Researcher: The target is cytochrome c oxidase assembly factor 6 homolog: MTLSSRQRRREPGRRRARGQFAGMAAPSMKERQACWGARDEYWKCLDEKAEDASQCEQLRSAFESRCPQQWIKYFDKRRDYLKFKEKFEAGQFQPSKTTAQS

The starting minibinder is: NDEETKLLEMQMALLFLLKELLFILVDALQSGDYDPEDQEEIIEEIHEVQDEIKDIKKEIMHDIKKAKHHGGNKALKKFIEKILKFINKQ

In silico complex, binder last:
Amino acid sequence: MTLSSRQRRREPGRRRARGQFAGMAAPSMKERQACWGARDEYWKCLDEKAEDASQCEQLRSAFESRCPQQWIKYFDKRRDYLKFKEKFEAGQFQPSKTTAQS
Amino acid sequence: NDEETKLLEMQMALLFLLKELLFILVDALQSGDYDPEDQEEIIEEIHEVQDEIKDIKKEIMHDIKKAKHHGGNKALKKFIEKILKFINKQ
Repeated sequence: MTLSSRQRRREPGRRRARGQFAGMAAPSMKERQACWGARDEYWKCLDEKAEDASQCEQLRSAFESRCPQQWIKYFDKRRDYLKFKEKFEAGQFQPSKTTAQS
Repeated sequence: NDEETKLLEMQMALLFLLKELLFILVDALQSGDYDPEDQEEIIEEIHEVQDEIKDIKKEIMHDIKKAKHHGGNKALKKFIEKILKFINKQ
């Protein structure tokens, strides 16, 4: 069974290295790491502050400055999906287990 | 039946959110504002979202079969018909 953990490579350089159109492959990878890192820090803040974005404004600004606009839009909606999914999975399995007891 | 209806409602909400994610990615790809490396990244993410959609559709169909075997009430049967029409249009 191929493990899906290896599928997600997300590296820009698939073969490429060629883009050496300006020899800029390395900056592209670092920019991507910065974007996703800023996303992760912003999302961690939202987790810690109970989704109160007003307490995470500095991290939001960093996220917006490091990510392309389309990725910002996607990541915002993907967080909505992930939070909803988390509640769904917890509600579906937790209530059957704990509610059956209590 | 209320629990089965709620389960299906939540699963459909998940499906809807995933389709919105897919729409955002496809719209970004069609906008023409990205270089080839960003395009490749968008395409890879599209494939991941498509796989997630496929998985939730399978879960919905599985739970629909279970609900049909229970012989649910009128509201649940009507909701199931709506879900099936939506999914079969994909």

Modeller: The structures and effects described here come from a prediction model and may not reflect real binding.

Researcher: Does V49I, in the binder's second helix, hurt binding?

Modeller: Yes, predicted binding falls sharply. Val49 rests against the target's Tyr74, whereas isoleucine only grazes Tyr74 and Arg78. The pose shifts, and despite new polar contacts, the binder's Leu17 and Ile24 lose their packing with target Phe84 and Lys77. The extra carbon may not fit here.

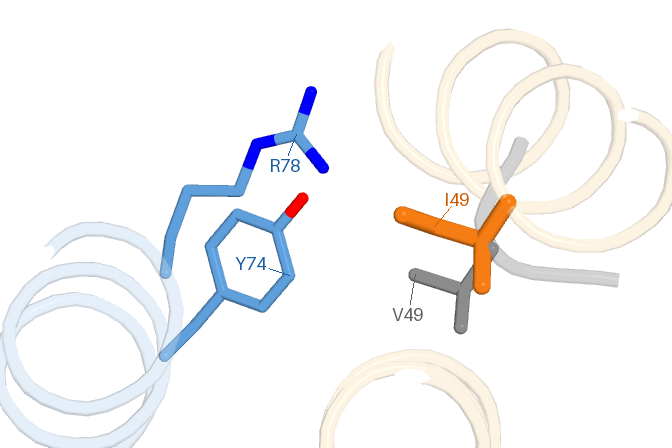
V49I beside target Tyr74 and Arg78, with the old side chain gray, the new one orange and target residues blue. Dashes in these pictures mark polar contacts in a single prediction; the text counts only contacts that most of the models share.

Researcher: Where does D33A stand relative to the starting design?

Modeller: Level with it in the predictions. Asp33, in a binder loop, only brushes the target's Gln70, and alanine makes no steady contact. The carboxylate seems dispensable, and the starting design remains the current lead.

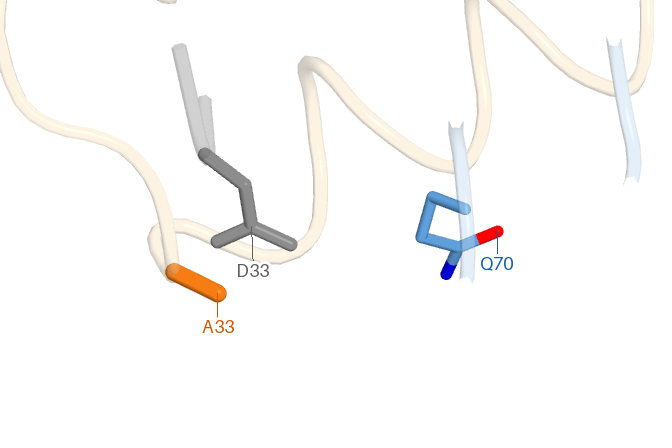
D33A near target Gln70.

Researcher: What is the effect of A13M?

Modeller: Neutral, as modelled. Alanine and methionine both meet the target's Phe84 from the binder's first helix. The longer side chain finds no new partner, and Ala13 stays.

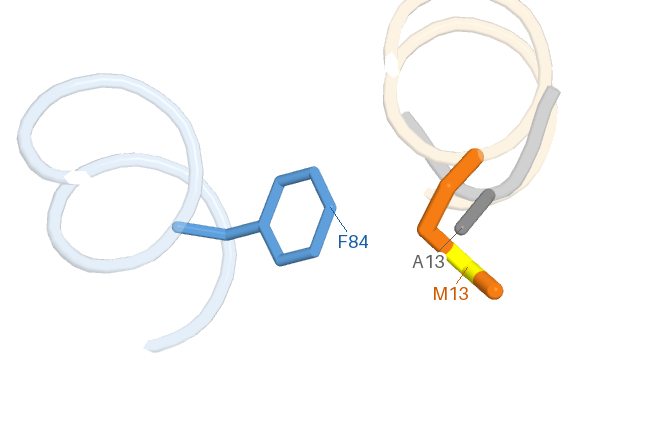
A13M beside target Phe84.

Researcher: Does M10S, in the same helix, weaken binding?

Modeller: No, it is predicted to help, and this design becomes the current lead. Serine touches the target's Phe84 and Phe88, just as methionine does. A smaller side chain may sit more easily against those rings, but the contacts alone don't explain the gain.

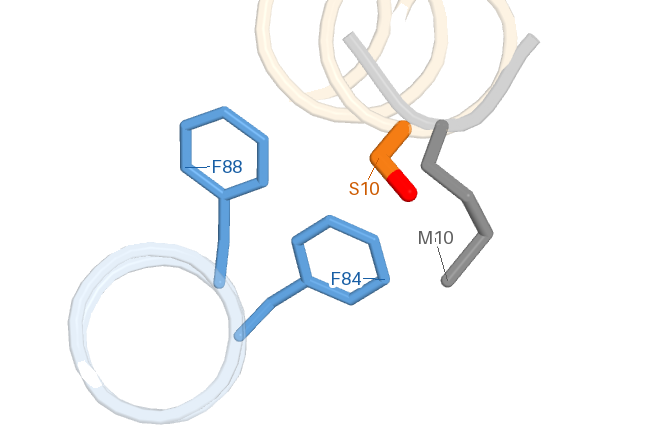
M10S beside target Phe84 and Phe88.

Researcher: How does L25Y compare with the current lead?

Modeller: It is far behind in predicted binding. Leu25, on the first helix, nestles against the target's Trp71 and Tyr74. Tyrosine hydrogen-bonds to Trp71 but lies against target Ala26 and Pro27, with the binder in a different pose. The original site probably depends on leucine's shape.

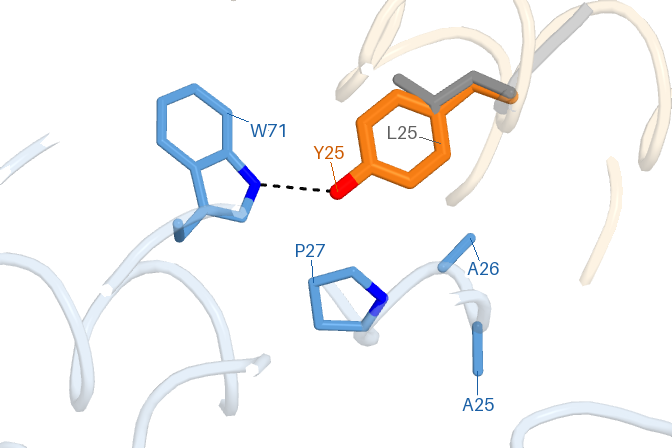
L25Y with target Ala25, Ala26, Pro27 and Trp71, the old binder laid onto the new pose.

Researcher: What is the effect of L14F?

Modeller: Negative, and strongly so in the model. Leu14 sits on the first helix among the target's Tyr81, Phe84, Lys85 and Phe88. Phenylalanine keeps those neighbours, but the binder's Gln11 loses target Phe88, and its Tyr34 loses target Gln70. The bulkier ring may push the surfaces out of alignment.

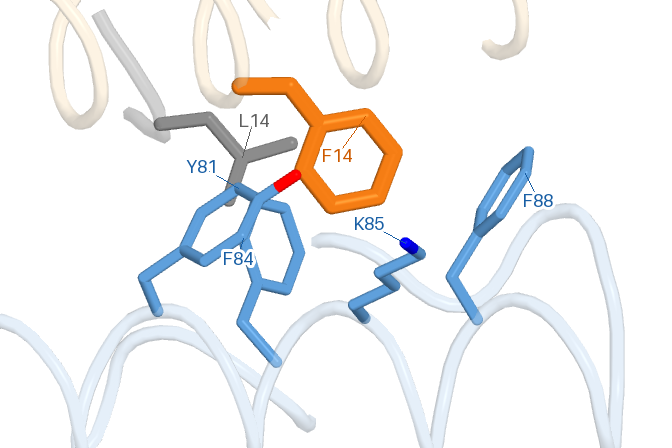
L14F among target Tyr81, Phe84, Lys85 and Phe88.

Researcher: Does L21V harm binding?

Modeller: Yes, the predicted loss is large. Leu21, further along that helix, reaches the target's Tyr74, Lys77, Arg78 and Tyr81. Valine loses Tyr81, and a new contact between binder Ser10 and target Phe93 does not compensate. Valine branches next to the backbone, which may suit both this site and the helix less well.

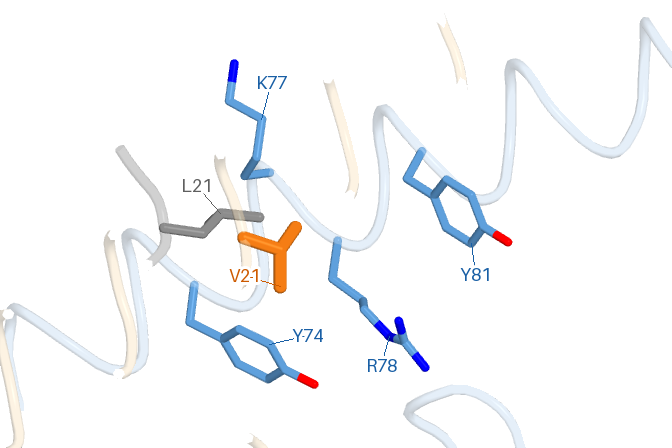
L21V among target Tyr74, Lys77, Arg78 and Tyr81.

Researcher: Where does E44I stand against the current lead?

Modeller: About level in computed binding. Neither glutamate nor isoleucine makes steady contact with the target from this spot on the second helix, so removing the charge seems to matter little. Glu44 stays.

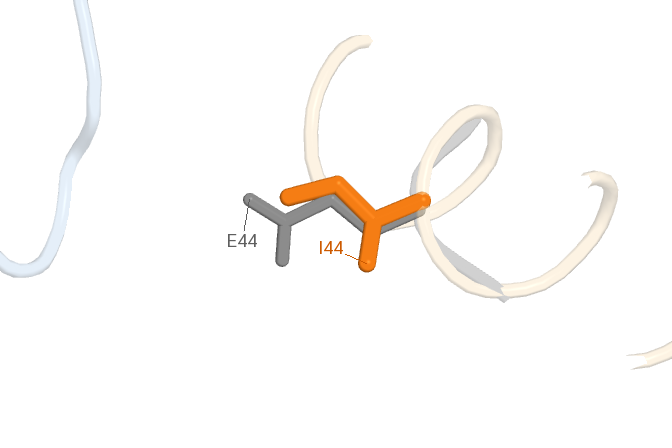
E44I, with the old binder laid onto the new pose and no target residue close enough to draw.

Researcher: And the effect of L21I?

Modeller: Negative, by a wide predicted margin. Isoleucine retains leucine's target partners, Tyr74, Lys77, Arg78 and Tyr81, so lost contacts can't account for it. It shares valine's branching, which suggests that shape matters here beyond size and hydrophobicity.

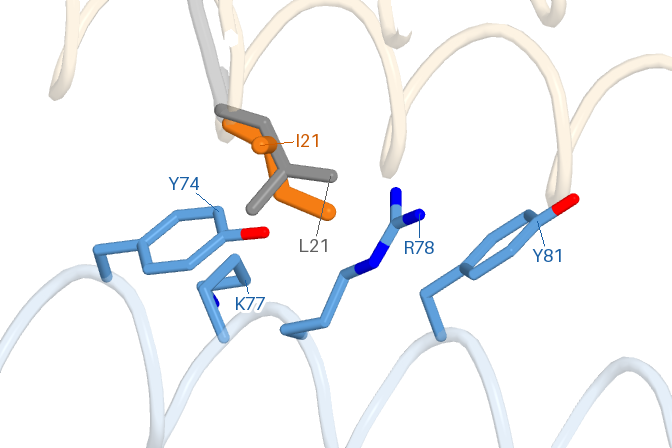
L21I among target Tyr74, Lys77, Arg78 and Tyr81.

Researcher: Does L18P hurt binding?

Modeller: Yes, severely, according to the prediction. Leu18 leans on the target's Tyr81, and with proline the model cannot place the binder reliably. Proline lacks the backbone hydrogen needed for helical hydrogen bonding, so it probably distorts the first helix.

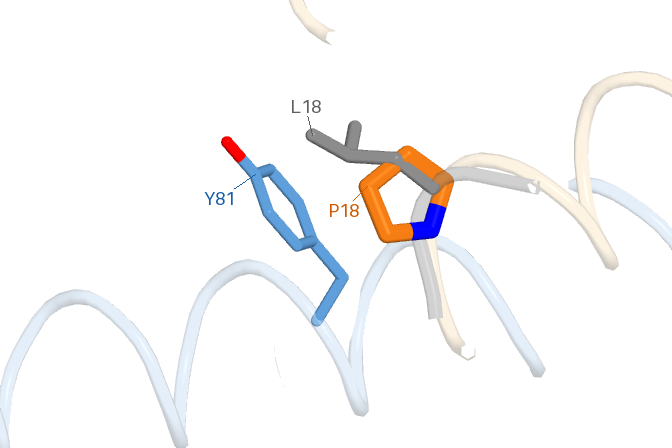
L18P near target Tyr81, the variant laid onto the earlier design's pose.

Researcher: How does E48Q fare relative to the current lead?

Modeller: They are roughly even in the model, so Glu48 stays. On the second helix it forms a salt bridge with the target's Arg9, while neutral glutamine just skims target Arg78. Binder Glu41 gains a bridge to target Arg32, which may offset the loss.

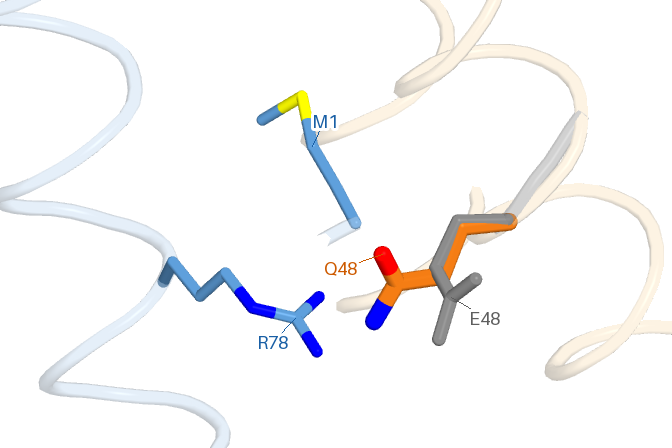
E48Q with target Met1 and Arg78, the old binder laid onto the new pose.

Researcher: What does E44D do?

Modeller: Neutral is the prediction. Aspartate keeps the charge on a shorter side chain and, like glutamate and isoleucine, has no steady target partner. The lead is unchanged.

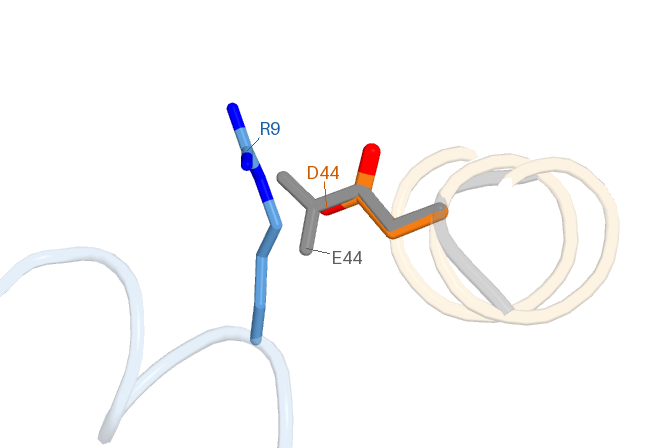
E44D with target Arg9, the old binder laid onto the new pose.

Researcher: Is L25M detrimental to binding?

Modeller: Yes, predicted binding is much worse. Leucine's fit against the target's Trp71 and Tyr74 gives way to no dependable pose at all. With both flexible methionine and bulky tyrosine faring poorly, the site appears to need leucine's compact, branched shape.

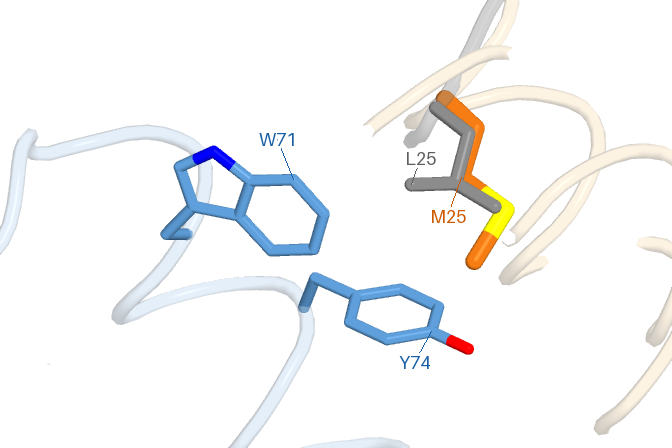
L25M near target Trp71 and Tyr74, the variant laid onto the earlier design's pose.

Researcher: Where does A28M stand relative to the current lead?

Modeller: Ahead in predicted binding, so it becomes the current lead and keeps M10S. Ala28, late in the first helix, touches only the target's Gln70, while methionine also reaches Trp71. Covering more of that aromatic ring plausibly outweighs the lost contact between binder Tyr34 and target Pro68.

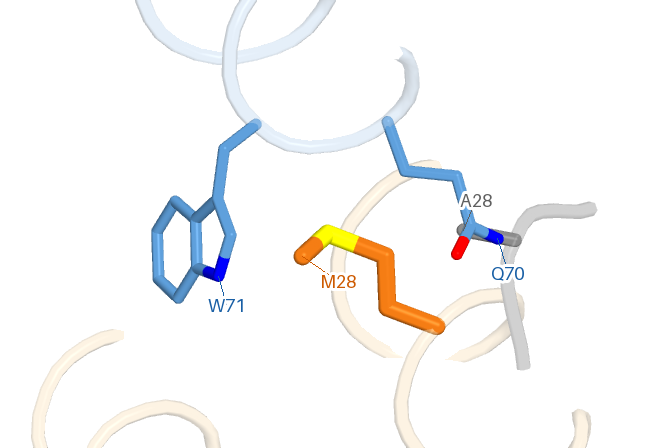
A28M beside target Gln70 and Trp71.

Researcher: What is the effect of E52L?

Modeller: Neutral, as computed. This second-helix position trades a salt bridge with the target's Arg78 for nonpolar contact with Tyr81. Binder Glu45 picks up a bridge to Arg78, while binder Glu41 loses target Trp36 and Trp71. The changes seem to cancel, and Glu52 stays.

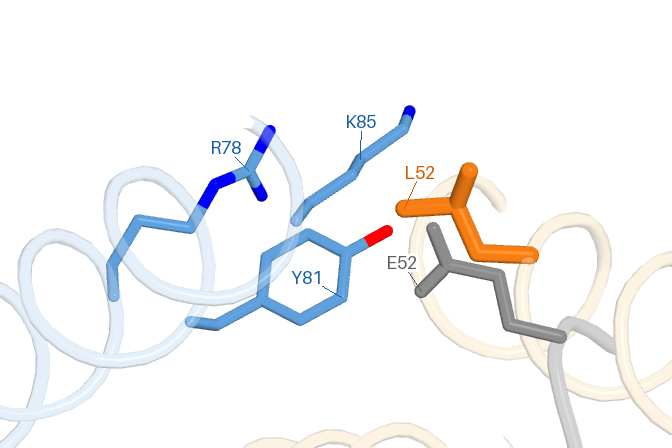
E52L near target Arg78, Tyr81 and Lys85.

Researcher: Does D38E hurt binding?

Modeller: No, predicted binding is essentially unchanged, and Asp38 stays. Both acids bridge from the second helix to the target's Arg32. The longer glutamate also lies along Arg32 and hydrogen-bonds to target Trp71. Elsewhere, binder Asp35 gains a bridge to Arg32 and binder Glu20 settles against target Lys77, but binder Glu41 loses Trp71. The extra contacts bring no clear benefit.

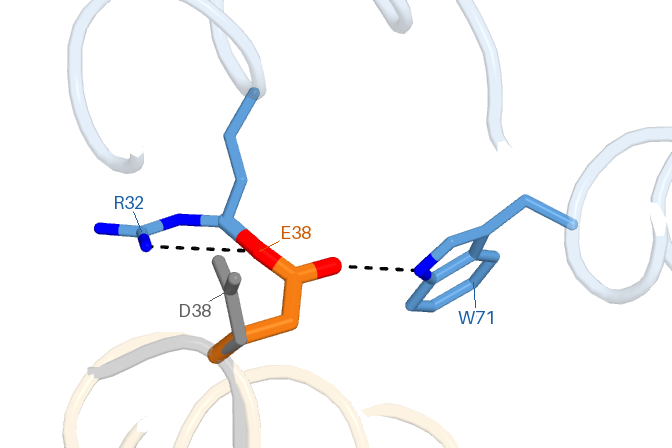
D38E with target Arg32 and Trp71, the old binder laid onto the new pose.

Researcher: Which design is best overall?

Modeller: M10S+A28M, which has a confidently modelled interface and better predicted binding than the start. Its sequence is: NDEETKLLESQMALLFLLKELLFILVDMLQSGDYDPEDQEEIIEEIHEVQDEIKDIKKEIMHDIKKAKHHGGNKALKKFIEKILKFINKQ

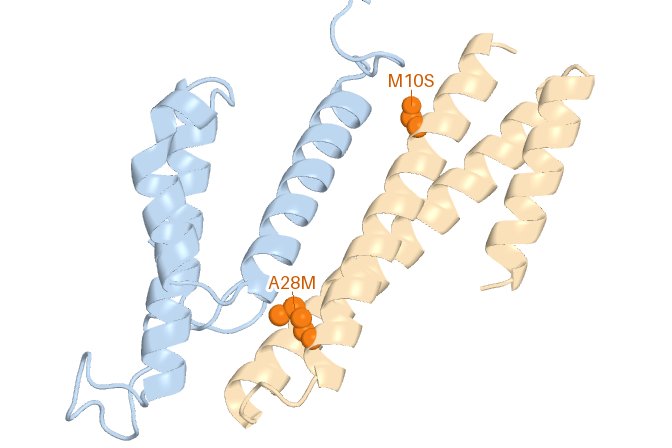
The final complex, with the target pale blue, the binder pale orange and the side chains that differ from the start as orange spheres.

Researcher: What does this target want from a binder?

Modeller: The predictions favor a largely nonpolar helix face laid along the target's aromatic stripe of Trp71, Tyr74, Tyr81, Phe84 and Phe88. Binder leucines 14, 21 and 25 carry its core, supported by Leu17, Leu18 and Ile24. Towards the ends, small serine is preferred to methionine at 10, and methionine to alanine at 28, where it can reach the target's Trp71.

Around that core, binder Glu20, Glu37, Asp38, Glu48 and Glu52 pair with the target's Lys77, Arg32 and Arg78, though the single substitutions at 38, 48 and 52 make little predicted difference. Binder positions 13, 33 and 44 also look tolerant.

The predictions argue against an aromatic ring at 14, valine or isoleucine at 21, tyrosine or methionine at 25, proline at 18, and enlarging Val49 to isoleucine. At the core, they favor a precise fit over hydrophobicity alone.